A binder for this site has to pair with an exposed β-strand, whose backbone needs hydrogen-bond partners, while covering the hydrophobic side chains around it and accommodating nearby histidines and lysines. The target is a transposase IS200-like domain-containing protein from Cytophagales, and the binder is a 65-residue minibinder. Every structure and binding outcome described here is computed, not measured.

Target sequence: MEYYRNLPHFQPLEAAYFITMRLYGSMPKHLIELLKEEQEVVRNRLSASEDTESELYQHQKRYFARFDSFLDRPDNGPYWLSEPAIAEIVKEALHHRAGMEYGLIAFCLMSNHLHLVIHTYGNTKADFFLYRLLQSFKSYTARRANQFLKREGPFWHPESYDHIVRNGDELKRIILYTLNNPVKAGLVAD

Starting binder sequence: MTFLEELTEKLKKKKGFKEGKDKNGNKYATVDFREKISELLKKDPKYNSLTYLPMENKRYEKLLK

Folding the sequences together gives this model.
Amino acid sequence: MEYYRNLPHFQPLEAAYFITMRLYGSMPKHLIELLKEEQEVVRNRLSASEDTESELYQHQKRYFARFDSFLDRPDNGPYWLSEPAIAEIVKEALHHRAGMEYGLIAFCLMSNHLHLVIHTYGNTKADFFLYRLLQSFKSYTARRANQFLKREGPFWHPESYDHIVRNGDELKRIILYTLNNPVKAGLVAD
Amino acid sequence: MTFLEELTEKLKKKKGFKEGKDKNGNKYATVDFREKISELLKKDPKYNSLTYLPMENKRYEKLLK
């Protein structure tokens, strides 16, 4: 699981999360292992440092940038989310859970992955609640998508990238990043 | 103008913009690029996207401060 937990400074009761989940098979196993090895090296180095918060934040940004760049590479199929019916299944599932389980702040659904920004209501055990939420969402959407595709087997990759948003300025940047994915990919100007 | 209002105005200018309402009646904005880029999708699948942003939301504007 690509989940960061246990930040030294306790977070407020309300938190925003930036989540990226990807289709099964959308990133080669050797790239995943490379990213995990790099993360472990940095984690070991940070455990020896007294200025850990700033360095951890910079590491998380670099890690995500590499992770997302691999997802944007060509030939990282399957591309099931490009099907309008499947995109609608995912969109409807996000809205069904919004307001009850979380506040839906933004999302961008790409052909092989989803960037999602949500807000917890501050009365939950954030680390366990987020895990359960994502598992439930993935299970439901996978079942419906596989029914449409007339297939069986994994739909989402079991691991997600999850990041607790640190402050309002970061939230603005993450929302802009999420909405700019089509511009980043060269689909639209500006 | 609030952050979300500014972003919503930018999204309104894009082809594929639509308004919606969630089950609680809250308005949201989406932009669906999939139809416009179907030729590009055959060539490079990463060009498919659907974006979402809530419109007007005092709760989220509070988080953004």

Each design is made from the incumbent, the best variant so far, and compared with it. Mutations are always in the binder, and residues numbered above 65 belong to the target.

What does Leu50Tyr do in the binder's third strand?

Result: The design is a better predicted binder than the start and becomes the incumbent. Like leucine, tyrosine rests against target Lys91 and Phe107 and pairs its backbone with Leu109. Elsewhere, binder Lys46 gains contact with Pro74. Since position 50 keeps the same partners, the ring may simply cover them more fully.

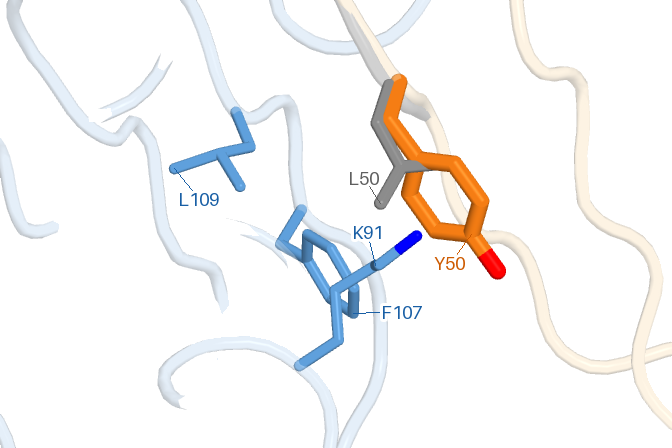
Leu50Tyr, with the old side chain in gray, the new one in orange, and target Lys91, Phe107 and Leu109 in blue. Dashes in these pictures mark polar contacts in a single prediction; some don't hold up in repeat predictions, and the text doesn't count them.

What happens with Lys23Phe in a loop and Tyr60Glu in the third helix?

Result: The pair scores far below the incumbent. Phe23 lies against target His95 and His96, giving up lysine's backbone hydrogen-bond partners, His96 and Ala98, and its contact with Met100. Tyr60 covers Gly103, Leu104 and Ile105 and bonds to the Leu104 backbone, whereas glutamate reaches only Ile105. A charge on this nonpolar patch is probably costly, though either mutation could contribute.

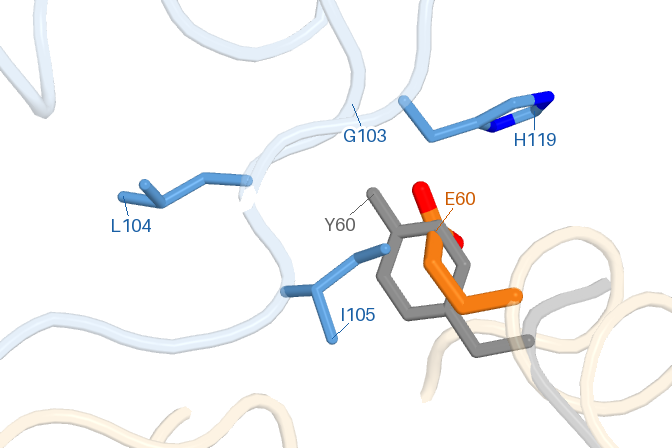
Tyr60Glu beside target Gly103, Leu104, Ile105 and His119.

How does the binder respond to Phe3Trp in the first helix and Tyr52Met in the third strand?

Result: This design is expected to be a weaker binder. Trp3 meets the same target residues as phenylalanine: Lys172, Ile175 and Leu176. Met52 keeps the backbone pairing with Phe107 and most of tyrosine's neighbours, but loses Ile105. A flexible chain may fit here less well than a flat ring, but its effect cannot be separated from tryptophan's added bulk.

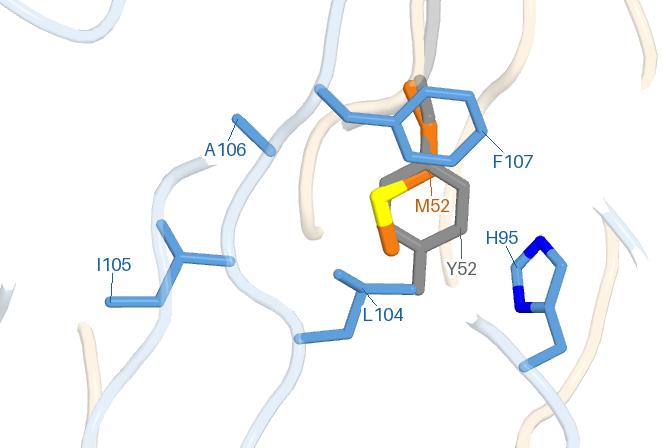
Tyr52Met among target His95, Leu104, Ile105, Ala106 and Phe107.

What comes of the loop mutations Lys23Tyr and Ser49Ala?

Result: Together they are predicted to strengthen binding, and both are carried forward. Tyr23 trades lysine's hydrogen bonds for packing against target His95 and His96. Ala49 sits on Pro182 as serine does, and its methyl group may better suit that nonpolar ring. Binder Lys36 gains a salt bridge and a hydrogen bond with Asp190, while other contacts lapse, including Ile37 with Leu187. Neither mutation can take sole credit.

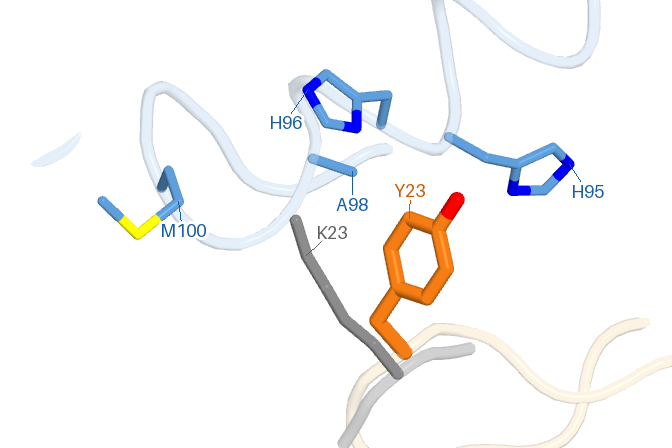
Lys23Tyr near target His95, His96, Ala98 and Met100.

What is the effect of Tyr60Val alone?

Result: It gives a poorer predicted binder. Valine retains target Ile105 but loses Gly103, Leu104 and the hydrogen bond to the Leu104 backbone, and binder Tyr23 slips off His95. Hydrophobicity alone seems insufficient at position 60, where tyrosine supplies both reach and a hydroxyl.

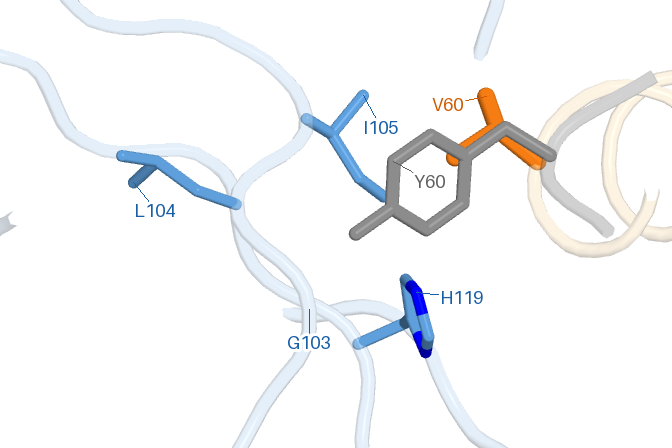
Tyr60Val with target Gly103, Leu104, Ile105 and His119.

How do Ala49Pro, just before the third strand, and Arg59Gln, in the third helix, fare?

Result: The design scores below the incumbent. Pro49 keeps target Pro182 and adds Leu187. Arg59 hydrogen-bonds to His119 and leans on Tyr121, but the shorter glutamine only grazes His119. That loss, or proline's constraint on the backbone, may outweigh the extra packing.

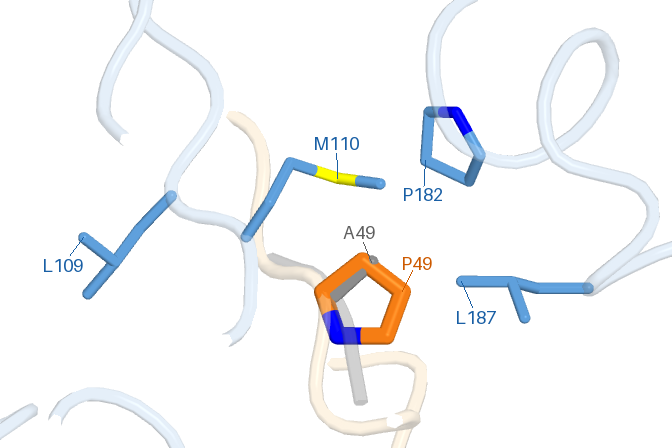
Ala49Pro near target Leu109, Met110, Pro182 and Leu187.

What if Lys36Met, in the second helix, accompanies Tyr50Ser?

Result: The combination is predicted to be severely damaging. The binder cannot be placed reliably, so its new contacts are unknown. Methionine cannot make lysine's salt bridge to target Asp190, and serine lacks the ring that covers Lys91 and Phe107, which may leave the paired strand poorly supported.

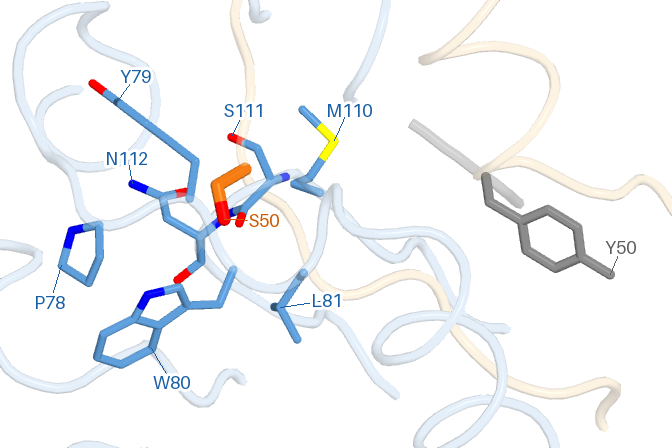
Tyr50Ser, laid onto the earlier design's pose, with target residues including Tyr79, Trp80, Met110 and Ser111.

Where do Asn48Gln in a loop and Leu64Glu in the third helix leave the design?

Result: It is expected to be a much weaker binder. Gln48 moves a hydrogen bond from the backbone of target Ser82 to that of Leu81 and pairs with Ser111. Glu64 forms a salt bridge with Lys172 but loses leucine's contact with Leu171, and binder Tyr60 loses its bond to Leu104. The new polar contacts may be poor compensation for disturbing this helix's packing.

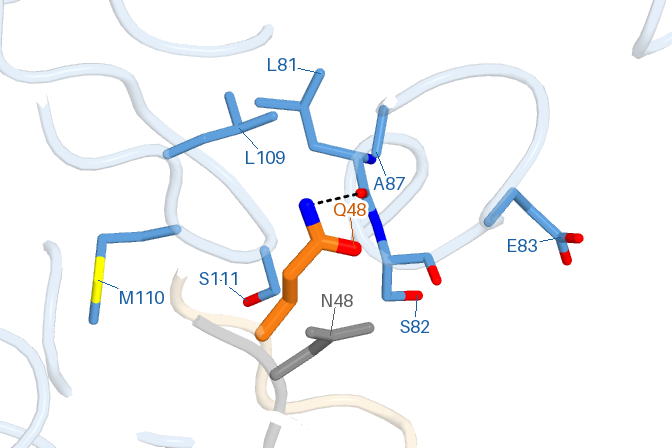
Asn48Gln with target residues including Leu81, Ser82 and Ser111.

What does the loop mutation Lys14Tyr bring?

Result: It is predicted to weaken binding. Lysine hydrogen-bonds to the backbone of target Asp190, while tyrosine merely brushes Val183, Val188 and Ala189. Binder Lys36 also loses its links to Asp190, so the ring appears to cost polar contacts and return little packing.

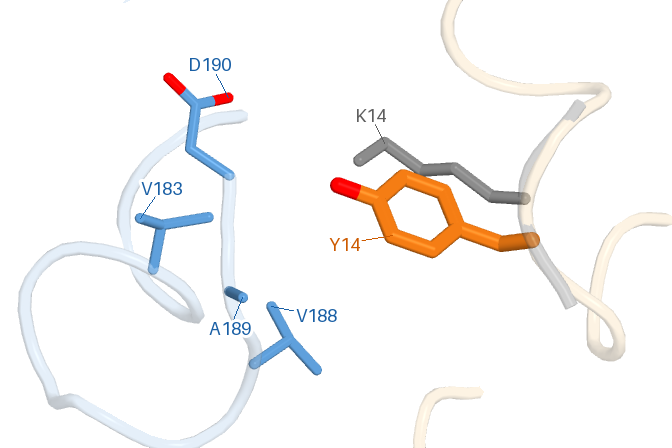
Lys14Tyr beside target Val183, Val188, Ala189 and Asp190.

How does Tyr28Arg, in the second strand, combine with Tyr52Met?

Result: This is a far poorer predicted binder, with no dependable model of the complex. In the incumbent, both tyrosines touch target His95, and Tyr52 also covers Leu104, Ala106 and Phe107. Removing both rings plausibly undermines that shared patch.

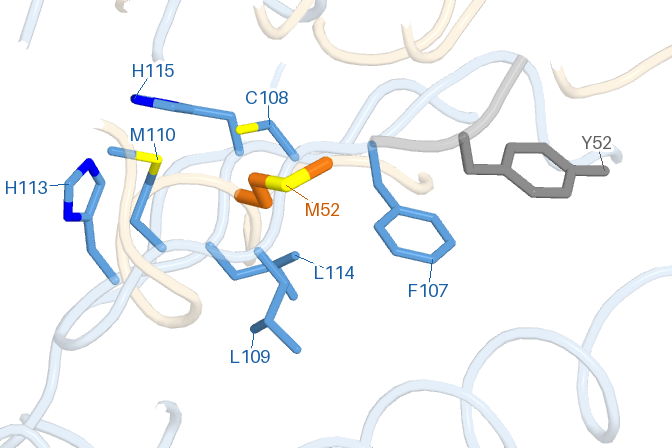
Tyr52Met, laid onto the earlier design's pose, with target residues including Phe107, Cys108 and Leu109.

What follows from Tyr23Lys together with Lys36Ala?

Result: The design scores above the incumbent and replaces it. The restored Lys23 exchanges packing on the histidines for a hydrogen bond to the target His96 backbone. Ala36 gives up the bonds to Asp190 and hardly reaches Val188. Meanwhile, binder Ile37 regains Leu187, and Asn48 bonds to Leu81 and Ser111. The salt bridge is apparently dispensable, and the binder may settle more favourably, though neither mutation is tested alone.

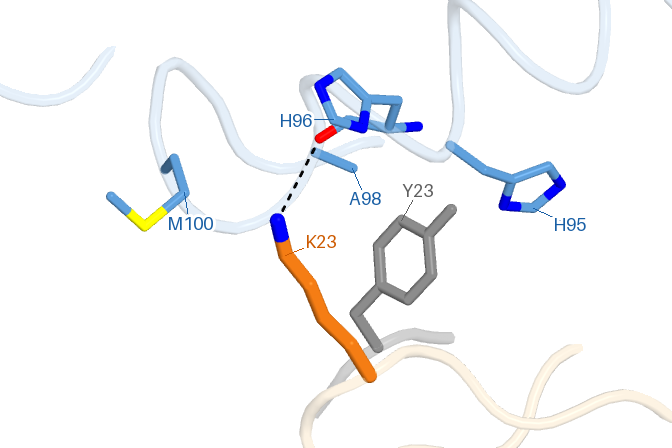
Tyr23Lys near target His95, His96, Ala98 and Met100.

What happens when Phe3Trp is paired with Asn48Lys?

Result: The pair is predicted to weaken binding greatly. Trp3 again keeps phenylalanine's partners. Lys48 bonds to the target Ser82 backbone but loses asparagine's links to Leu81 and Ser111, and binder Lys14 and Arg34 lose hydrogen bonds too. A short amide may fit this polar corner better, although tryptophan could share the blame.

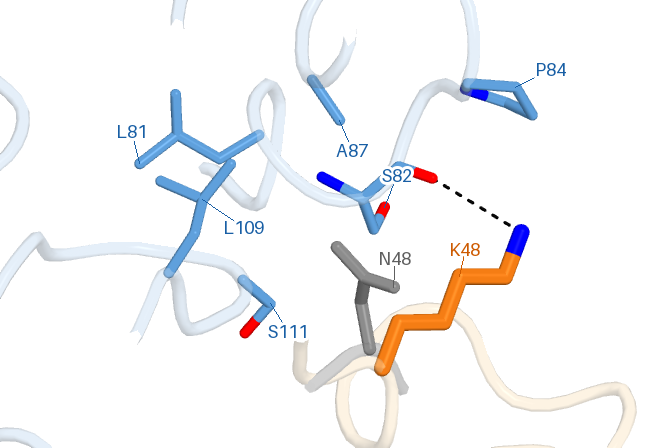
Asn48Lys with target residues including Leu81, Ser82 and Ser111.

What about the neighbouring loop mutations Pro45Asp and Lys46Arg?

Result: They score far below the incumbent. Position 45 only skims target Ser82 with either side chain. Lys46 engages Pro74, Tyr79 and Ser111, all of which arginine exchanges for a backbone hydrogen bond to Ser82. Binder Asn48 also loses Leu81. Despite some new packing elsewhere, the loop may be less well seated without proline's rigidity and lysine's contacts.

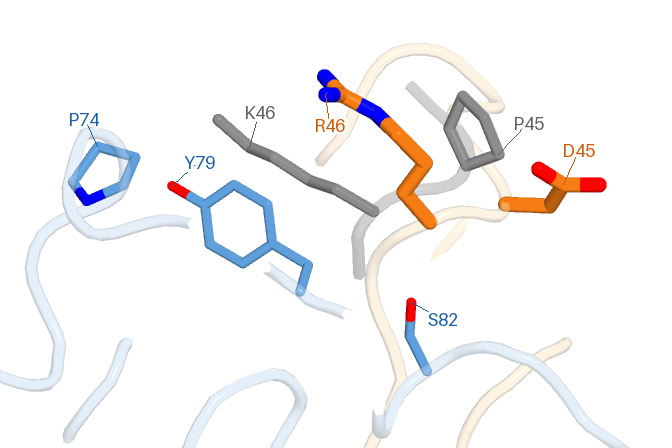
Lys46Arg and Pro45Asp beside target Pro74, Tyr79 and Ser82.

How do Phe3Tyr and Tyr50Val affect the interface?

Result: They are predicted to be highly damaging. Tyr3 bonds to the backbone of target Lys172 but leaves Ile175 and Leu176, and binder Leu7 also loses Leu176. Val50 preserves the pairing with Leu109 but no longer reaches Lys91 or Phe107. Reduced packing on both patches is the likely cause.

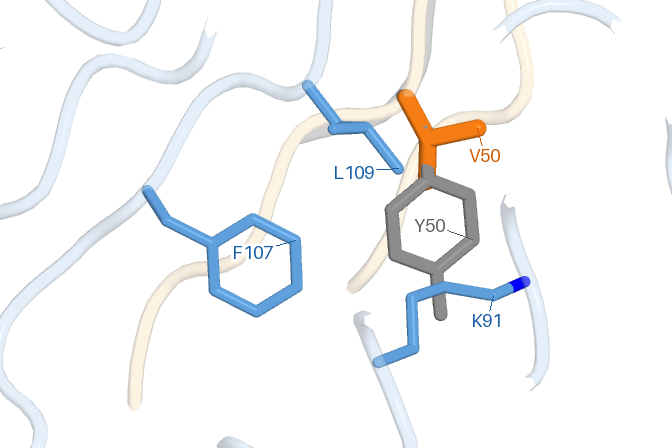
Tyr50Val with target Lys91, Phe107 and Leu109.

What do Pro54Asp in the third strand and Leu63Gln in the third helix do?

Result: The design is expected to be a far weaker binder, and its position on the target is uncertain. In the incumbent, Pro54 rests on target Ile105 and Leu63 on His119. Polar replacements are probably costly to bury there, but no reliable new contacts are available to confirm this.

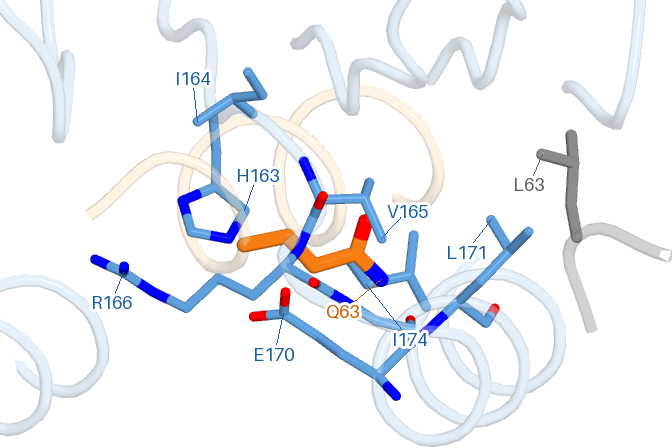
Leu63Gln, laid onto the earlier design's pose, with target residues including Val165, Arg166 and Leu171.

The best design overall comes from the Tyr23Lys and Lys36Ala step. It differs from the start by Lys36Ala, Ser49Ala and Leu50Tyr, and is a far better predicted binder, with a confidently modelled interface.

Final binder sequence: MTFLEELTEKLKKKKGFKEGKDKNGNKYATVDFREAISELLKKDPKYNAYTYLPMENKRYEKLLK

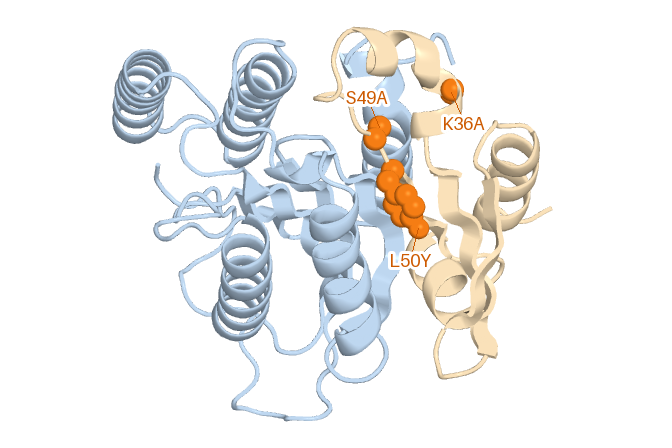
The whole final complex, with the target in pale blue, the binder in pale orange and the side chains that differ from the start as orange spheres.

The predictions favor a binder strand paired with target Phe107 and Leu109 and carrying tyrosines at positions 50 and 52, with another tyrosine at 60 reaching the Leu104 backbone. Single mutations support Tyr50, Tyr60 and Lys14, while the other preferences are inferred from paired mutations and contacts. Around this core, the models favor nonpolar packing from binder Phe3, Pro54, Leu63 and Leu64, a ring at 28, and small side chains at 36 and 49. At the rim, they favor hydrogen bonds from Lys14, Lys46, Asn48 and Arg59. They argue against shrinking the central aromatics, putting charges on hydrophobic patches, or trading packing for a salt bridge.